# A minibinder against a thioredoxin-like fold protein

The target was a thioredoxin-like fold domain-containing protein from unclassified Candidatus Peregrinibacteria.

Target sequence: MTTFEVISADCPLCRTTLKTLRSAIEKRGCGCKVVEHRCQGDECCEPAKSHDVKAVPTVIRDGKTVHVGKLTQQEAEALLPSR

Starting binder: GKLNMSKKEARRIARLVRERIRKMPPSAIIVGATPEQMIEQYRQEFGENVAVEEDDEMVVFIFLEKNGNVRAHGYVKESPDRLRLYQFNVKDLQ

The two are predicted to dock like this:
């Protein structure tokens, strides 16, 4: 079971990143989980600190950072486990 | 609802944002998008319900949320694809 964690803020780019990742997962049908961690204010949330995340959006797969910044549909599909 | 804001008022709000951010830390560091790409993202999400004010140092978005709140997001341009985000309720700026 693949689990994605998305470190985000309240901005359209982060929302689009999450939506794109979820869309790719649904298209693939892999049963992958997605958890969003929203950082607000002058401190990042605990998951951002534990993964040394300094900028958003950041995608983490099974505890490892796999993407930082804007995510295209093609990039999201490439992050999924093999069929 | 619909955002009903003149260009003059949008410029005034943007000026207030520029003044306020000098005294506060950013809410987040956004990477992987240029100011132009961020403008596209805000217009995609908010349509006619966002006003954009930009200069060499910042881009400011003033937008209407579904709940009726008018918000302002200021992005300070640190590098070509690195932006510091500051967030406000417009009512708190006035």
């Amino acid at each position: 079971m693949t689990t994605f964690e998305v470190i985000s803020a309240d901005c359209p780019l982060c929302r689009t990143t999450l939506k794109t990742l979820r869309s790719a997962i649904e298209k693939r049908g892999c049963g992958c989980k997605v958890v969003e961690h929203r950082c607000q204010g002058d401190e990042c949330c605990e998951p951002a600190k534990s993964h040394d995340v300094k900028a958003v959006p950041t995608v983490i797969r099974d505890g490892k950072t796999v993407h930082v910044g804007k995510l295209t549909q093609q990039e999201a599909e490439a992050l999924l486990p093999s069929r | 609802g619909k955002l009903n804001m003149s260009k003059k008022e949008a410029r005034r709000i943007a000026r207030l944002v520029r003044e306020r951010i000098r005294k506060m830390p950013p809410s987040a560091i956004i990477v992987g998008a240029t100011p132009e790409q961020m403008i596209e993202q805000y217009r995609q999400e908010f349509g006619e319900n966002v006003a954009v004010e930009e200069d060499d140092e910042m881009v400011v978005f003033i937008f209407l949320e579904k709940n009726g709140n008018v918000r302002a997001h200021g992005y300070v341009k640190e590098s070509p694809d690195r932006l510091r985000l500051y967030q406000f309720n417009v009512k708190d700026l006035q």

All structures and outcomes below were computed with a structural model and remain plausible but untested predictions.

## The binder's second helix and the target's Arg15

The first step, E45M, was expected to give a much weaker binder, and the starting design stayed the current lead. Glu45, in the binder's second helix, had rested against the target's Pro12 and formed a salt bridge with its Arg15. Methionine left no reliable binding arrangement, suggesting that a nonpolar chain suited this spot poorly.

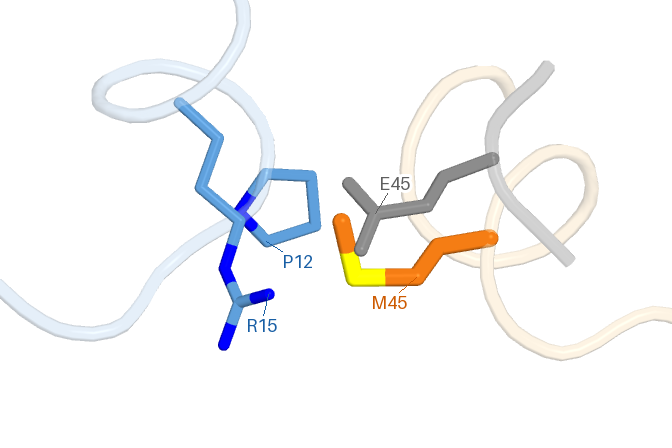
E45M beside the target's Pro12 and Arg15, with the old side chain gray, the new one orange and target residues blue. Here and below, any dashes link polar atoms that lie close in one sampled model; some don't hold up in repeat predictions, and the text doesn't count them.

Step 2 combined Q41H with Q87N, and the result was expected to be a stronger binder, becoming the current lead. In the second helix, His41 kept glutamine's packing against the target's Leu13 and Thr16 but lost the hydrogen bond to Thr16. Position 87, in the binder's fifth strand, still only grazed the target's Asp10, while the binder's Ile30 gained contact with the target's Cys11. Neither change could be credited alone.

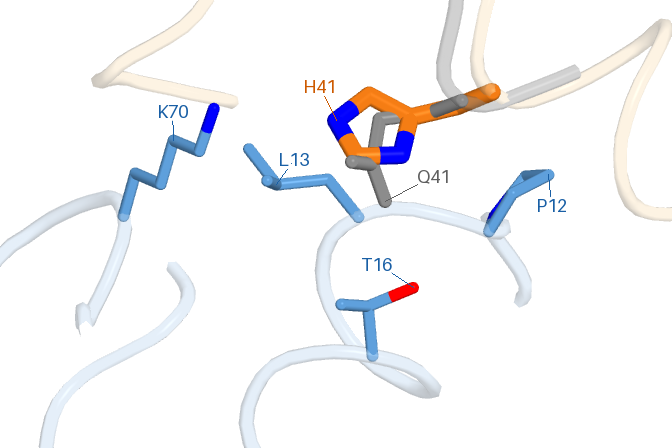
Q41H with the target's Pro12, Leu13, Thr16 and Lys70.

With E45R and L85Q, step 3 was expected to bind about as well as the current lead, and was not kept. Arg45 preserved the packing but set a positive charge beside the target's Arg15. Gln85, in the fifth strand, turned a glancing contact into a hydrogen bond to the backbone of the target's Asp10, and the binder shifted. These adjustments may have offset the repulsion, so the salt bridge was not indispensable here.

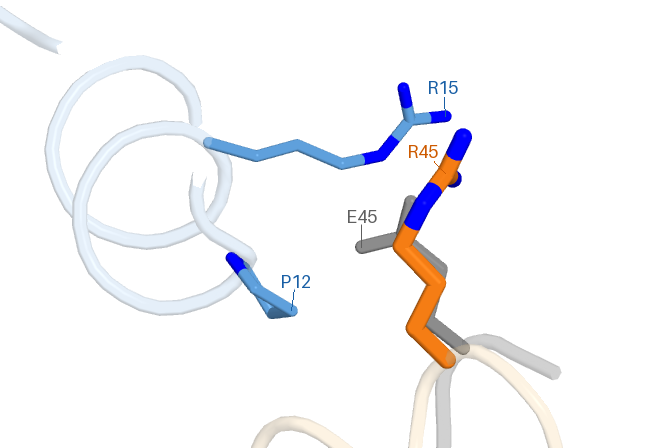
E45R with the target's Pro12 and Arg15.

Step 4 tried E45M on the current lead and was expected to yield a much weaker binder, so it was dropped. Methionine now lay against the target's Pro12 and Arg15, without the salt bridge. Packing alone apparently fell short at a site that seemed to prefer a long, polar side chain.

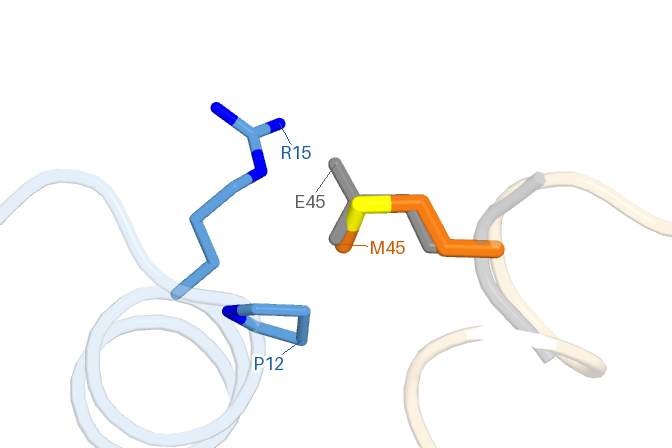
E45M with the target's Pro12 and Arg15.

## Around the target's Ala55, Leu13 and Lys70

R82Y, in step 5, produced what was expected to be a stronger binder and was carried forward. Arginine in the fifth strand had only brushed the target's Ala55, whereas tyrosine settled against it, plausibly because a flat ring covers a methyl group well. The binder also shifted: in its first strand, Ile30 took over from Ile29 in contacting Ala55 and pairing with the backbone of the target's Val56.

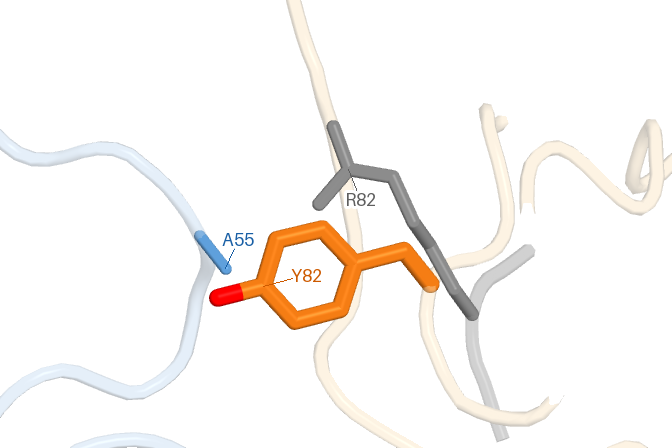
R82Y with the target's Ala55.

Step 6 paired M38Y with H73R; a much weaker binder was expected, and both were discarded. Met38, in the second helix, had nestled against the target's Cys11 and Leu13, and His73, in the fourth strand, against its Asp10. No dependable complex emerged afterwards. A rigid ring may have fitted worse than flexible methionine, though either change could have been responsible.

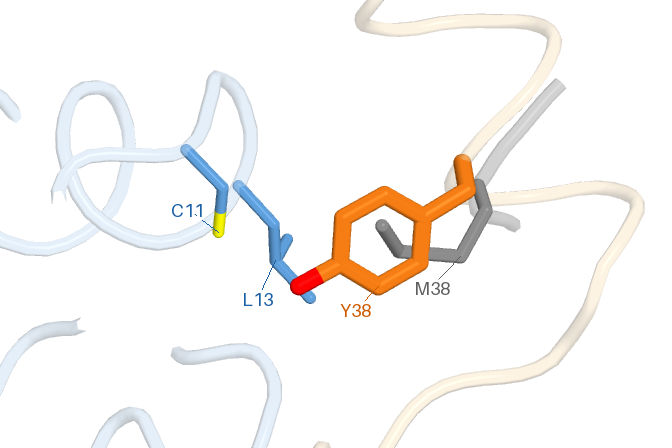
M38Y with the target's Cys11 and Leu13.

The design from step 7, with Q37S and Y82R, was expected to be a much weaker binder and was set aside. Serine in the second helix lost glutamine's contact with the target's Lys70, and the restored arginine lost tyrosine's with Ala55. The binder's Ile29 resumed the pairing with the target's Val56. This agreed with a role for Tyr82, although the serine's share was unknown.

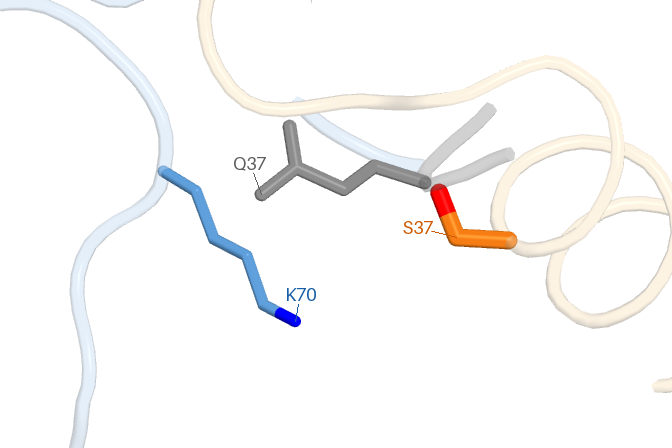
Q37S with the target's Lys70.

## The first strand and the target's loops

Step 8 introduced I29L and E45D, was expected to give a much weaker binder, and was not retained. Leucine in the first strand touched the target's Asp42 instead of Cys39. The shorter Asp45 kept the salt bridge but no longer packed along the target's Arg15, and the binder's Glu65 came near the like-charged target Asp10. A salt bridge was therefore no guarantee.

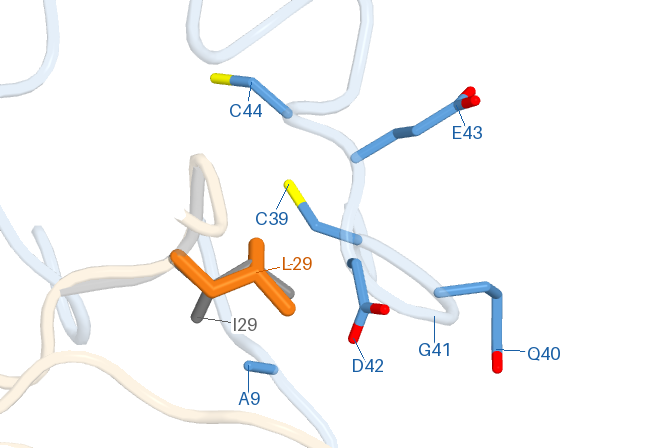
I29L with the target's loop from Cys39 to Cys44.

A much weaker binder was also expected from I29W alone, in step 9, leaving the current lead in place. Tryptophan retained isoleucine's contact with the target's Cys39, hydrogen-bonded to that residue's backbone, and reached the target's Cys44 and Val56. These added contacts did not explain the decline.

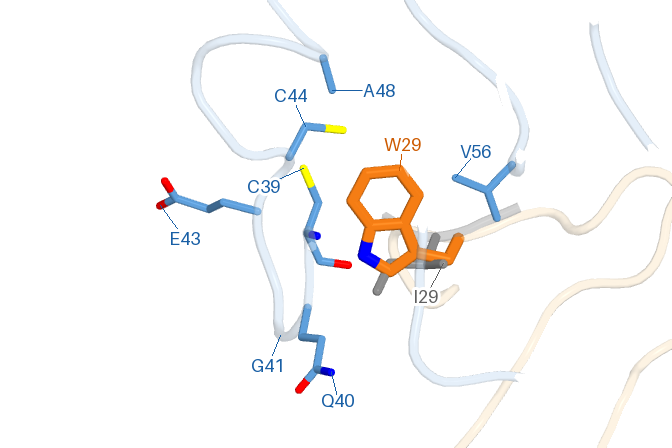
I29W with the target's Cys39, Cys44 and Val56.

Step 10, I29F, was likewise expected to be a much weaker binder and was dropped. The ring spread from the target's Cys39 to Gly41 and Asp42, while the binder's Val31 lost its packing against the target's Val56. Isoleucine, compact and branched next to the backbone, probably supported this strand better than any replacement tried.

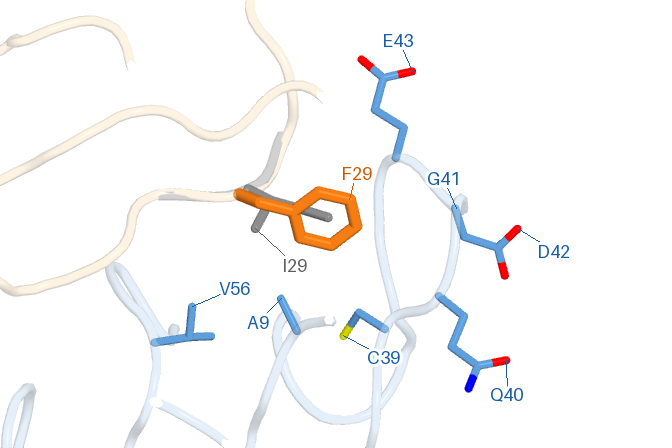
I29F with the target's Cys39, Gly41 and Asp42.

V31R and H73S together, in step 11, were expected to make a weaker binder, and neither was kept. Arg31 formed a backbone hydrogen bond with the target's Val56 but gave up valine's packing against it and Cys11. Ser73 lost histidine's contact with the target's Asp10, and the strand pairing slipped toward the binder's Ile29. Either loss of packing could have mattered.

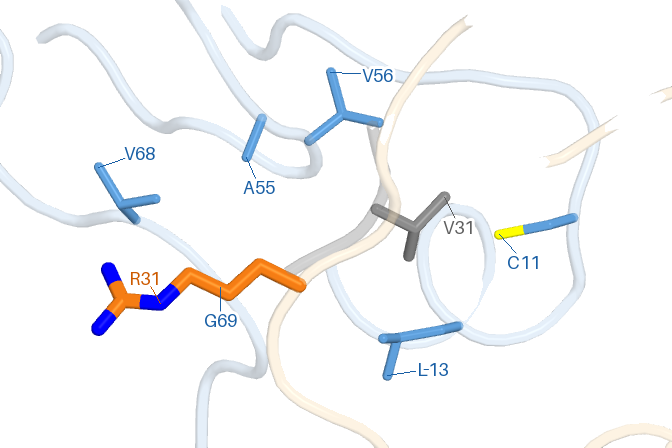
V31R with the target's Cys11, Ala55 and Val56.

For A28P, in step 12, expected binding was essentially unchanged, so alanine stayed. In the loop before the first strand, Ala28 had touched the target's Glu43 and made a backbone hydrogen bond with Asp42. Proline, which has no amide hydrogen, lost that bond but lay against the target's Asp42, Glu43 and Cys44, perhaps an even trade.

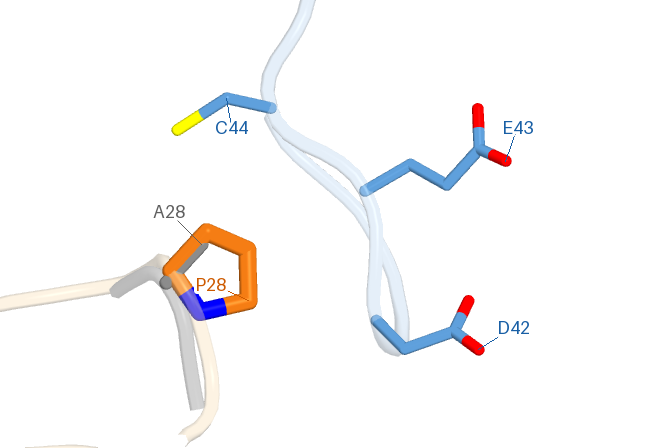
A28P with the target's Asp42, Glu43 and Cys44.

Step 13 joined I30K to E45D, was expected to be a much weaker binder, and was discarded. Lys30 preserved the contact with the target's Ala55 and the backbone bond to Val56, while Asp45 again bridged to the target's Arg15 without packing on it. Aspartate's shorter reach or lysine's charge beside a nonpolar residue might have been the cause.

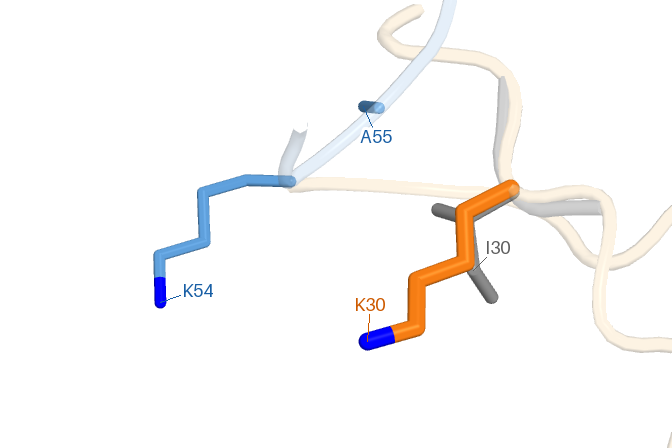
I30K with the target's Lys54 and Ala55.

## Where the second helix and first strand meet the target

M38F on its own, in step 14, was expected to give a much weaker binder and was not adopted. Phenylalanine lost methionine's contacts with the target's Cys11 and Leu13, and the binder's His41 exchanged a hydrogen bond to the target's Lys70 for simple packing. Like tyrosine earlier, the ring seemed ill-shaped for this nonpolar patch.

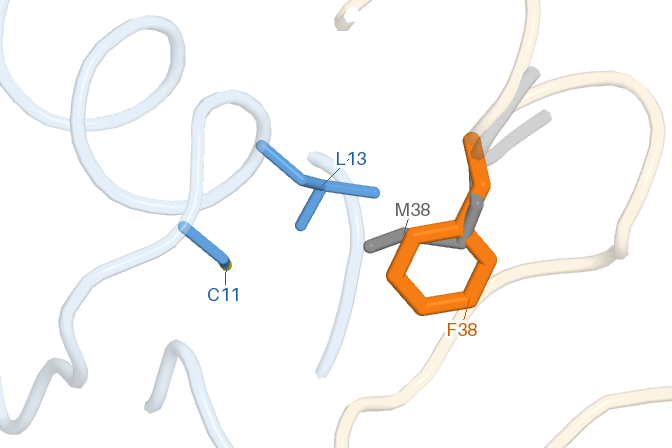
M38F with the target's Cys11 and Leu13.

From I30Q and E45D, in step 15, a much weaker binder was expected, and the current lead stood. Gln30 kept isoleucine's contacts and added a hydrogen bond to the backbone of the target's Lys54. Asp45 behaved as before. Its presence in several poor designs made it a suspect, but it was never tested alone.

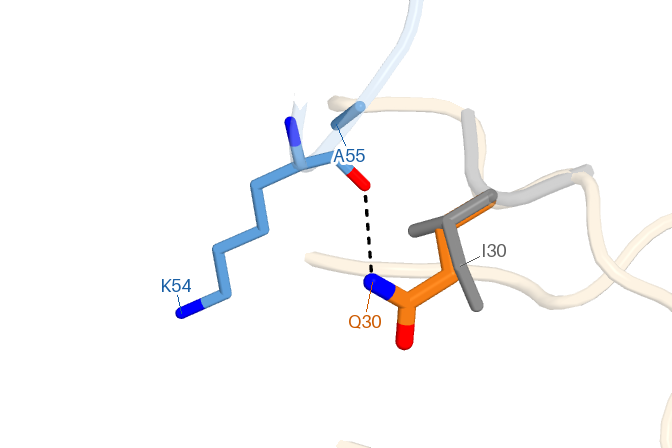
I30Q with the target's Lys54 and Ala55.

Step 16 made the change G32A, which was expected to give a stronger binder and became the current lead. This first-strand position kept its backbone hydrogen bond to the target's Val56, while the binder's Gln37 left the target's Lys70 and His41 packed against it. The contacts offered little explanation, but alanine is less flexible than glycine and may have steadied the strand.

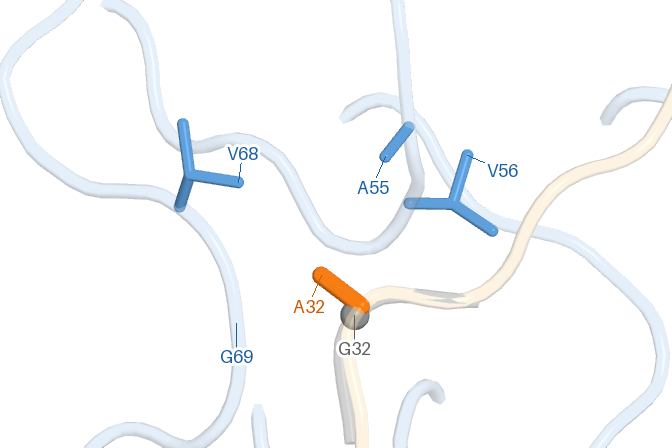
G32A with the target's Ala55, Val56, Val68 and Gly69.

With H41M and F46M, step 17 was expected to be a comparable binder and was not taken forward. Met41 held the target's Leu13 and Thr16 but released Pro12 and Lys70. Position 46, also in the second helix, lost its faint contact with the target's Pro12 and Arg15, and the binder's Arg71 lost its salt bridge to the target's Asp10. Those contacts appeared dispensable in this combination.

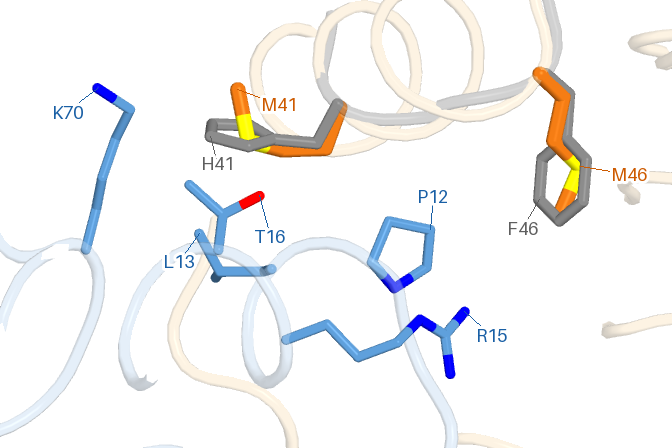
H41M and F46M with the target's Pro12, Leu13, Arg15, Thr16 and Lys70.

## What the target asks of a binder

The best design came from step 16 and carried G32A, Q41H, R82Y and Q87N. It was expected to be a much stronger binder than the starting design, with a confidently modelled interface.

Its sequence: GKLNMSKKEARRIARLVRERIRKMPPSAIIVAATPEQMIEHYRQEFGENVAVEEDDEMVVFIFLEKNGNVRAHGYVKESPDYLRLYNFNVKDLQ

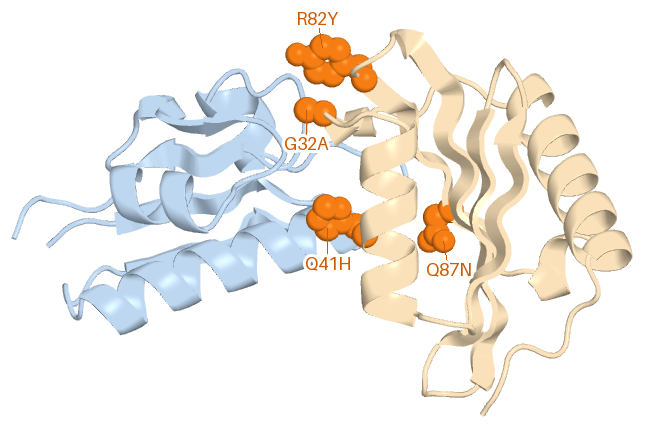
The final complex, with the target pale blue, the binder pale orange and side chains that differ from the start as orange spheres.

The predictions favored a binder strand paired with the backbone of the target's Val56 through Ile30 and Ala32, with branched nonpolar residues at binder positions 29 to 31 and a tyrosine ring at 82 over the target's Ala55. On the binder's helix, they favored flexible Met38 against the target's Cys11 and Leu13, histidine or possibly methionine at 41 against Leu13 and Thr16, and a long, polar residue at 45, with glutamate best supported, beside Arg15. The binder's Tyr42 covered the target's Pro12, and its Arg71 and His73 met Asp10, though none was tested alone.

The predictions disfavored aromatic rings at binder positions 29 and 38 and methionine at 45. Less certainly, because they came with other changes, they also argued against aspartate at 45, polar residues at 30 and 31, and replacing His73.